# Mutations in an antibody Fv against a DUF4351 domain-containing protein

We start with an antibody Fv modelled against a largely helical surface of a DUF4351 domain-containing protein from Oscillatoriophycideae. Every structure and binding effect here is predicted by computation, not measured.

Here is the target: MQITTSWMRQGIEQGIEQGIEQGIERGIERGIERGIEREKTLILRQLKRKLGEINPALETQIMELSIDDVEALGEALFDFSAVEDLINWLNTLTA

And here is the starting design: VH: QVQLQESGPGLVKPSQTLSLTCSFSGFSFNKRFMGIGWIRQPSGKGLEWLAHIFSAGTINYNPSLKSRLTISKDTSKNQVSLKITSVTAADTAVYFCARGSLVNPNEDSWGQGTLVTVSS VL: DIQMTQSTSSLSASVGDRVTITCRASQSVNNYLNWYQQKPGKAVKLLIYWASRLASGVPSRFSGSGSGTDYTLTISSLQQEDFATYFCQQGWITPYTFGQGTKLEIK

Computed backbone of the complex, before any changes:
Amino acid sequence: MQITTSWMRQGIEQGIEQGIEQGIERGIERGIERGIEREKTLILRQLKRKLGEINPALETQIMELSIDDVEALGEALFDFSAVEDLINWLNTLTA
Amino acid sequence: QVQLQESGPGLVKPSQTLSLTCSFSGFSFNKRFMGIGWIRQPSGKGLEWLAHIFSAGTINYNPSLKSRLTISKDTSKNQVSLKITSVTAADTAVYFCARGSLVNPNEDSWGQGTLVTVSS
Amino acid sequence: DIQMTQSTSSLSASVGDRVTITCRASQSVNNYLNWYQQKPGKAVKLLIYWASRLASGVPSRFSGSGSGTDYTLTISSLQQEDFATYFCQQGWITPYTFGQGTKLEIK
């Protein structure tokens, strides 16, 4: 029985397993990031439909919100009738 | 009551670095969309926006001056600072700091300004 | 950059007059337009934001109007404390830019 042959097979199997695991982890991270970005883009589009044009600096800040803040905004926007409502809601957030 | 006060050197020689400090009171620099920035006005001329920094740390510079500008904040001292490197006579102006908000324009508030002269 | 133009650099008027000051943007600023008042030795004061909204503590004789590229500040009955320099400013796209100013002098 060749121990060196057993060691080589075990090393190849471990390298493949690590490569697959790293690839899955990166794919999950990208999928989560894309999902969050898509949700923010949808909410921003809905805000623009209800309120009209929004300042680009404000759009940038909305796209940088946490997912929890973005989802809370998504619920709150149904009550907005003017841009002042968005402004007041955003002004409750802290750094 | 909200107050902003600019301080600076008054006189700076060409090629030196101009350092300005905005000391503020009457509010906490902690609202997400609140920013403090710098605007300058040469004698008898219009206003030029230079830079601003948000409470969360995001910075924007006027692209025409970006290579010479550095803005920073010290939240523990209630201060925002601006540096302008390699000054010339064209940098002679009254310098204002101002608070603003991307989301609440009624939070707009300006200091009284400080004159900086660049001269040999 | 968005250029802001105030075609009148100086304007004389009497107390009680109605005064209008105009501002033109090189492209649409979608009503993200501010009007400021500047007096020598004093902090610059916001008068009007979003083209037509009166800032807190500003007298109701001040009003703003316009859309797209053309905007107007109106003082309905000029008071002694109103002689100052007035600037428009766009807050739509950085770099934020100002008009050259209109100096209002009382005669």

Numbering is sequential along each chain. H: and L: mark the binder's heavy and light chains, and unprefixed residues are the target's.

On the heavy side, H:F33, H:L102 and H:V103 cover a patch around Q61 and L90, while H:R32 forms a salt bridge with D69. On the light side, L:Y32, L:G91 and L:W92 meet the loop around N55, and L:R53 pairs with E84. We compare each trial with the best design so far, which we call the template.

## Trial 1: H:N30T

With H:N30T, the binder is predicted to hold the target about as tightly. Both residues hydrogen-bond from CDR-H1 to A95, backbone to backbone, which may make the side chain unimportant. New hydrogen bonds elsewhere, including H:T58 to Q61, bring no clear benefit, and the template stays.

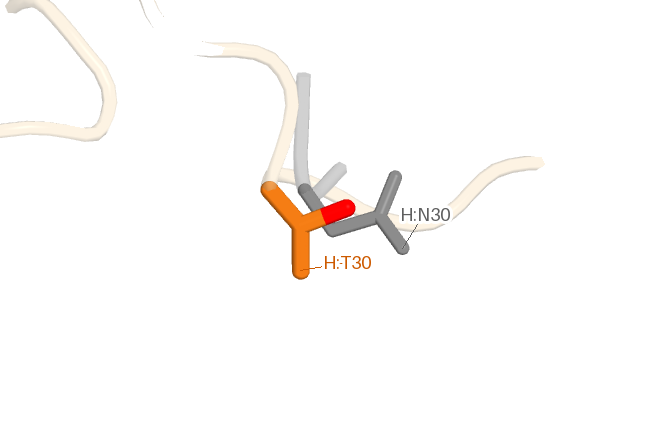
H:N30T, with the old side chain gray and the new one orange; target residues, blue in close-ups, are too distant to appear here. Throughout, dashed lines are the polar contacts of just the one model drawn; the text goes by what most predictions agree on, which may be fewer bonds.

## Trial 2: L:G91S

As a variant of the template, L:G91S is expected to bind about equally well, so we keep glycine. This CDR-L3 position hydrogen-bonds to N55 through its backbone, and serine simply preserves that bond.

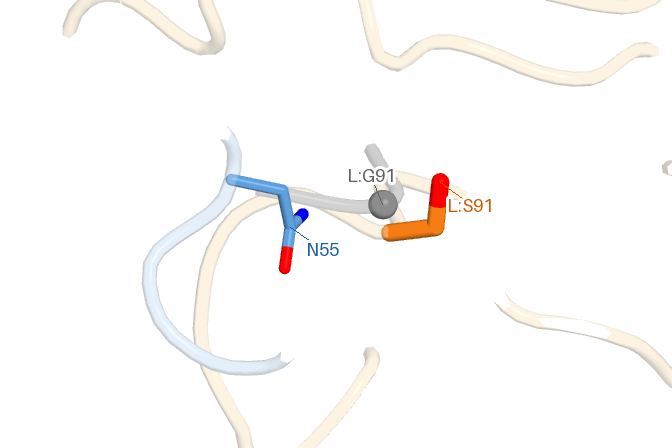
L:G91S beside target N55.

## Trial 3: H:F54Y/L:W92Y

For H:F54Y/L:W92Y, predicted affinity is essentially flat. In CDR-H2, H:F54 only grazes Q61, and tyrosine finds no lasting contact. In CDR-L3, the smaller ring keeps P56 but gives up I54 and N55, while L:Y32 picks up P56. We cannot separate the two effects, and neither mutation is kept.

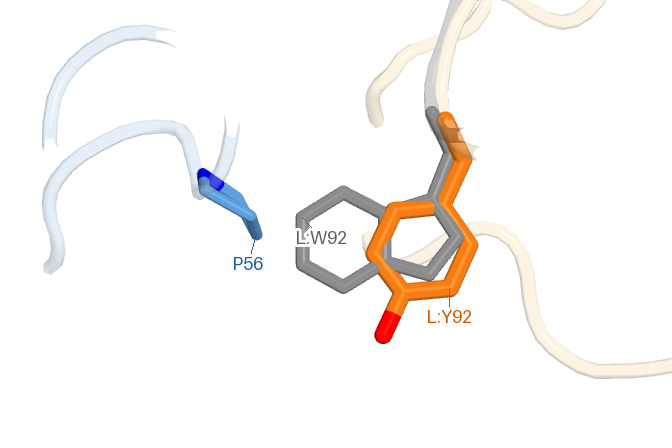
L:W92Y beside target P56, with the old binder laid onto the new pose.

## Trial 4: H:G35Y/L:W50I

Set against the template, H:G35Y/L:W50I is computed to bind better, and both mutations go forward. Neither glycine nor tyrosine at H:35, in CDR-H1, steadily touches the target. In CDR-L2, isoleucine loses the tryptophan's packing against I87, and elsewhere H:R32 loses its backbone bond to L93. These contacts don't explain the gain, and we cannot credit either mutation alone.

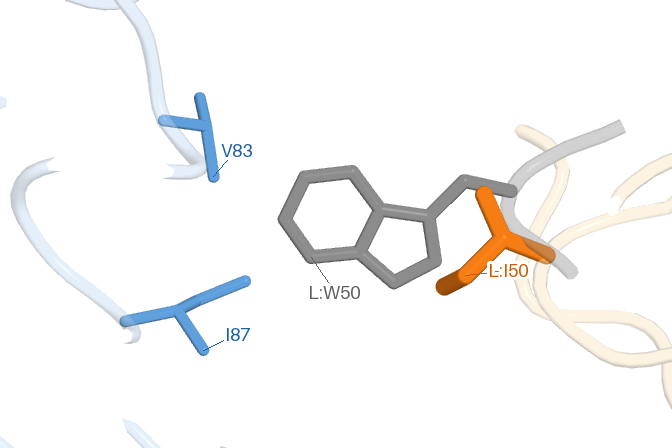
L:W50I with target V83 and I87.

## Trial 5: L:G91Y

With L:G91Y, the modelled binder holds the target more tightly, and it becomes the template. The backbone bond to N55 persists, so look at the neighbours: L:N30 now rests against E53, while L:Y32 bonds to the E53 backbone and touches I54. Perhaps the bulky ring settles the light-chain loops in a way that serine cannot.

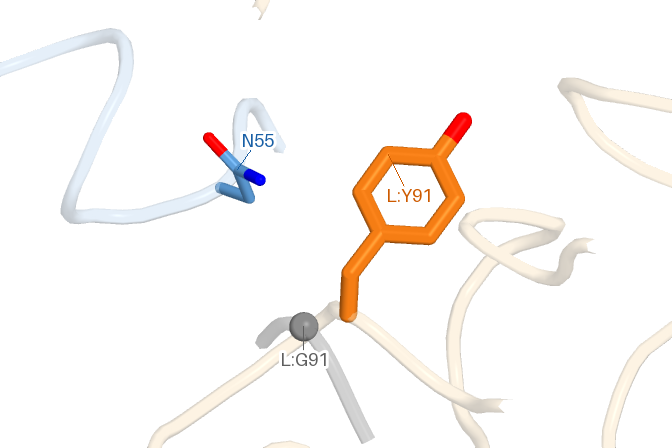
L:G91Y beside target N55.

## Trial 6: L:Y32L

L:Y32L is predicted to be about as effective a binder as the template, and we retain tyrosine. In CDR-L1, leucine still lies against N55 but loses I54 and, lacking a hydroxyl, the hydrogen bonds to the E53 and N55 backbones. L:N30 also leaves E53 and L:I93 leaves P56, while H:T58 gains a bond to Q61. The lost contacts seem either dispensable or offset.

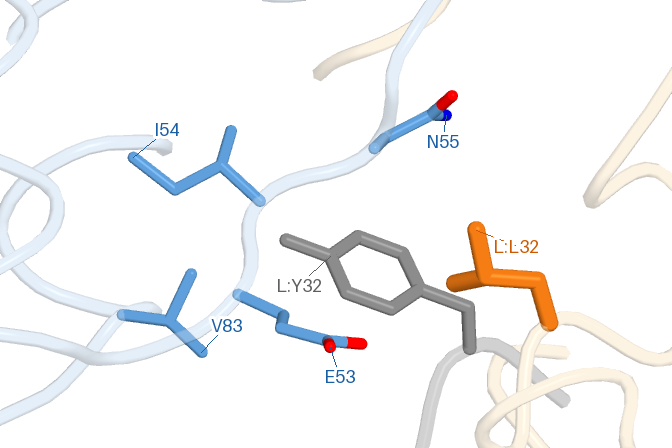
L:Y32L among target E53, I54, N55 and V83.

## Trial 7: L:R53D

For L:R53D, predicted affinity goes down, so arginine stays. This CDR-L2 arginine lies along E84 and forms a salt bridge with it, whereas aspartate puts negative charge beside negative charge. Turning attraction into repulsion is the likely cause, though L:N30 and L:Y32 also lose their hold on E53, and L:Y32 on I54.

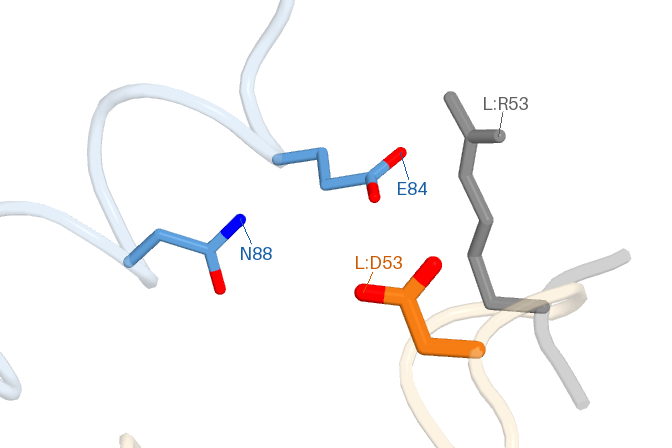
L:R53D with target E84 and N88.

## Trial 8: H:N60D

Compared with the template, H:N60D has better computed binding, and we carry it forward. Neither residue at this CDR-H2 position makes a stable target contact, and H:F33 loses its packing against L65. The mutation adds a negative charge, but the contacts offer no explanation for the improvement.

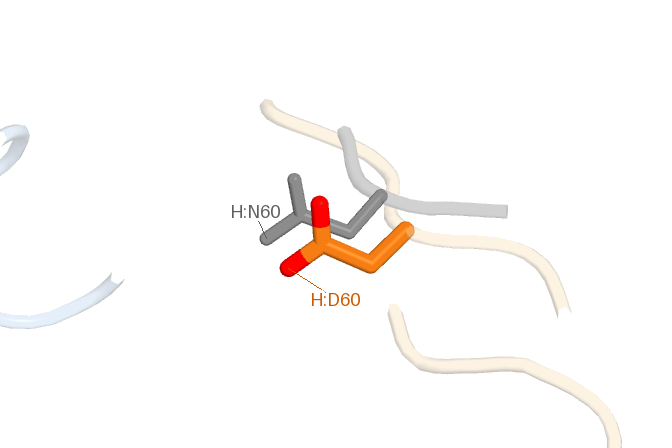
H:N60D, with no target residue near enough to draw.

## Trial 9: L:W92Y

With L:W92Y, now on its own, the binder is expected to bind about as tightly. Tryptophan spans E53, I54, N55 and P56, while tyrosine reaches only E53 and N55. A smaller aromatic ring apparently covers enough of this loop, but the template keeps tryptophan.

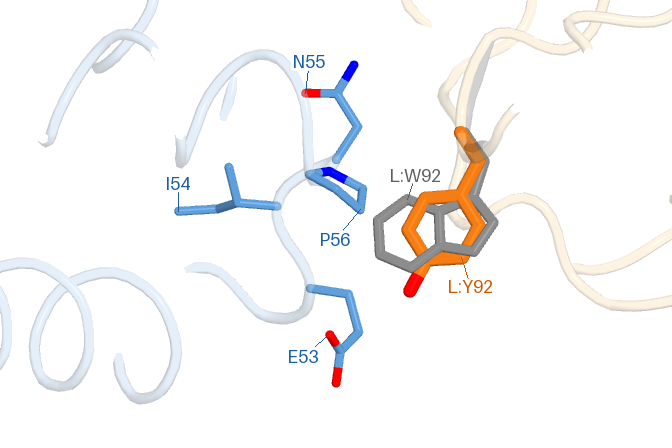
L:W92Y against target E53, I54, N55 and P56.

## Trial 10: L:N30E

As a variant of the template, L:N30E is predicted to be a weaker binder, and we set it aside. The CDR-L1 asparagine rests against E53, but glutamate hardly reaches it, and L:Y32 loses its bond to the E53 backbone. We can reasonably infer that the two acidic side chains repel.

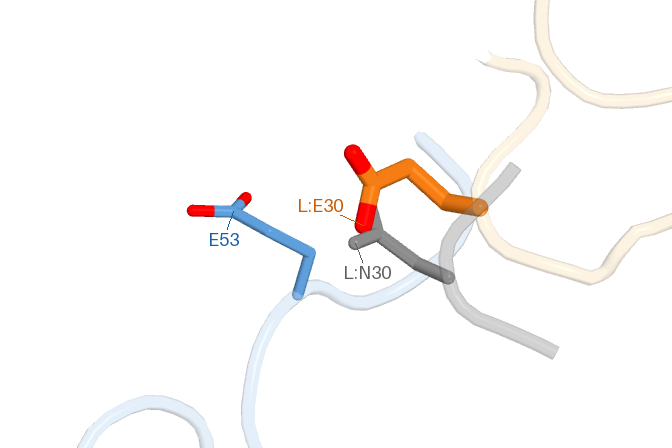
L:N30E beside target E53.

## Trial 11: H:N104Y

For H:N104Y, predicted affinity falls sharply, and the template stands. In CDR-H3, asparagine sits against N91, whereas tyrosine has no steady partner. H:V103 also loses I87, and L:N30 and L:Y32 let go of E53, although H:F33 regains L65. The large ring probably fits poorly here and disturbs the wider interface.

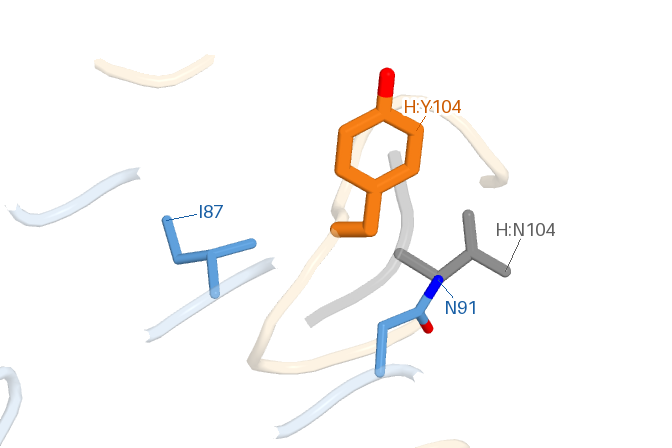
H:N104Y with target I87 and N91.

## Trial 12: L:N30H

Weighed against the template, L:N30H has roughly equivalent computed binding, so asparagine remains. Histidine lies against E53 as asparagine does. It is larger but mostly uncharged, which suggests that glutamate's difficulty comes from charge more than size.

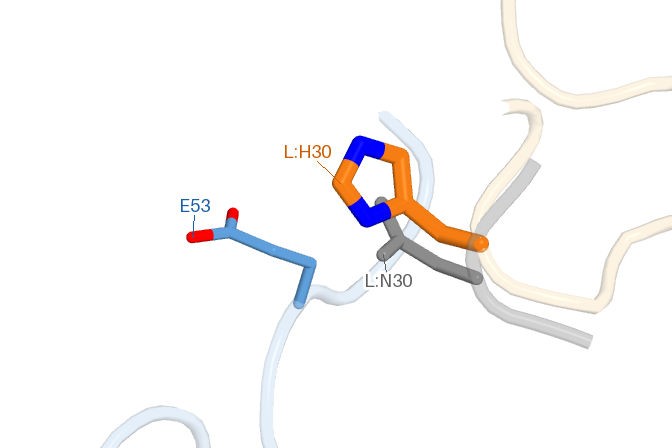
L:N30H beside target E53.

## Trial 13: L:N30D

With L:N30D, the binder is predicted to bind far less tightly, and we leave the mutation behind. Aspartate has nearly the shape of asparagine, yet the packing against E53 dwindles to a glancing touch. Both acids fare poorly where histidine is tolerated, again pointing to repulsion. The contacts don't tell us why aspartate costs more than glutamate.

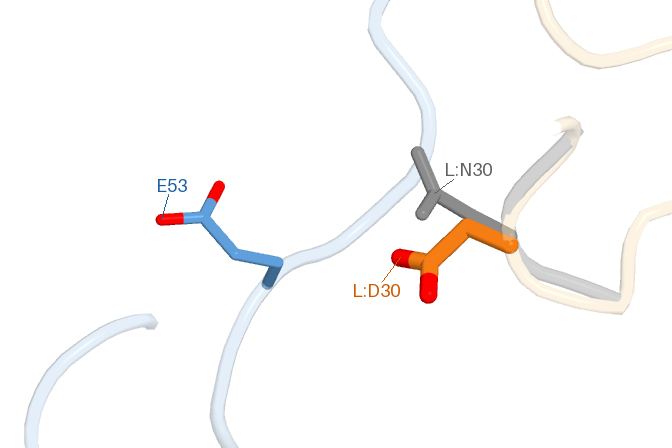
L:N30D beside target E53, with the old binder laid onto the new pose.

## Trial 14: H:R32P

H:R32P is predicted to be a stronger binder than the template, and takes its place. At this point the CDR-H1 arginine touches L65 and hydrogen-bonds to the backbones of E64 and A95. Proline trades these for packing against L93. Next door, H:K31 gains a bond to the T94 backbone and H:F33 reaches I62 and L65, while L:N30 and L:Y32 lose contacts around E53 and I54. Proline restricts the backbone, so it may hold the loop in a shape that suits this hydrophobic patch.

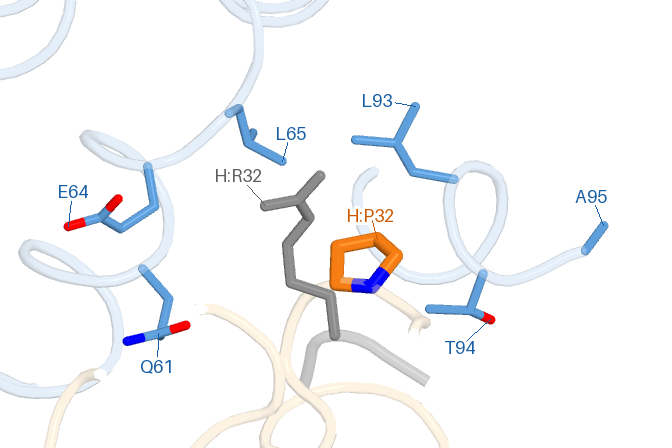
H:R32P among target Q61, E64, L65, L93, T94 and A95.

## Trial 15: L:I50W

For L:I50W, predicted affinity is about level, so isoleucine stays. Isoleucine now touches E84, whereas the restored tryptophan covers V83, E84 and I87 and hydrogen-bonds to E84. Meanwhile, H:N104 loses its packing against T94, and L:Y32 against V83, possibly cancelling the benefit. The tie hints that H:G35Y matters in the earlier pair, but the background has changed, so we cannot be sure.

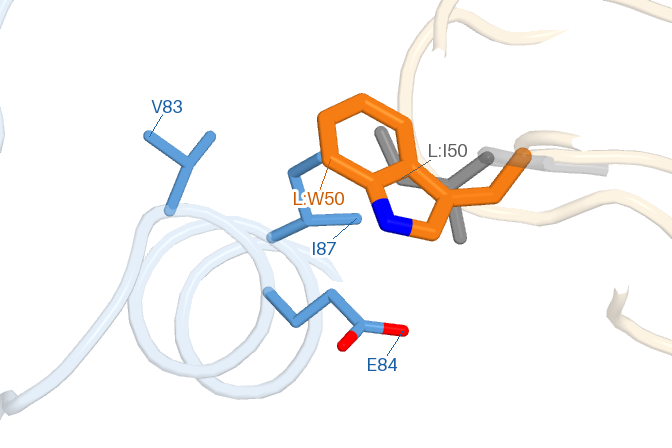
L:I50W with target V83, E84 and I87.

## The design with H:R32P/H:G35Y/H:N60D/L:W50I/L:G91Y

Our best design is the template from trial 14: VH: QVQLQESGPGLVKPSQTLSLTCSFSGFSFNKPFMYIGWIRQPSGKGLEWLAHIFSAGTIDYNPSLKSRLTISKDTSKNQVSLKITSVTAADTAVYFCARGSLVNPNEDSWGQGTLVTVSS VL: DIQMTQSTSSLSASVGDRVTITCRASQSVNNYLNWYQQKPGKAVKLLIYIASRLASGVPSRFSGSGSGTDYTLTISSLQQEDFATYFCQQYWITPYTFGQGTKLEIK

Its predicted binding is far better than the starting design's, and its interface is modelled with confidence.

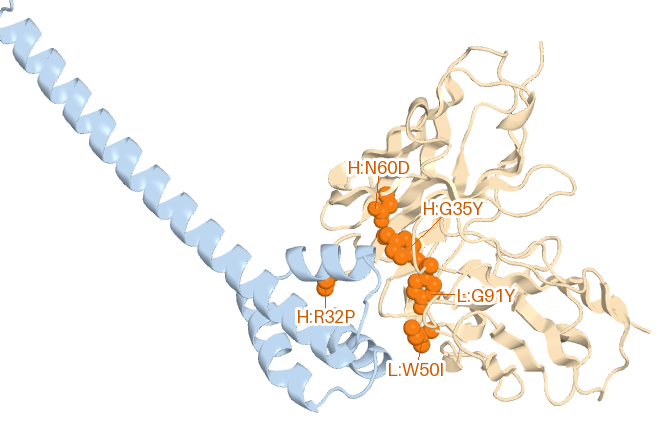
The final complex, target pale blue and binder pale orange, with side chains that differ from the start as orange spheres.

So what does this target want? On its helices, the predictions favor hydrophobic side chains: proline at H:32 against L93, the H:F33 ring among L58, I62, L65 and L90, and aliphatic H:L102 and H:V103 alongside. Small polar residues complete that surface, with H:N104 bonding to N91 and T94, and H:T58 to Q61.

At the N55 loop, they favor backbone hydrogen bonds from CDR-L3, with tyrosine at L:91 and either tryptophan or tyrosine at L:92. Leucine is tolerated at L:32, and L:50 takes isoleucine or tryptophan. Arginine suits L:53, near E84, though its final partner is N88. The predictions also favor H:D60 and, as part of a pair, H:Y35, neither through steady contact with the target.

What they tell us to avoid is an acidic side chain at L:30 or L:53, facing the target's glutamates, and a bulky ring like tyrosine at H:104.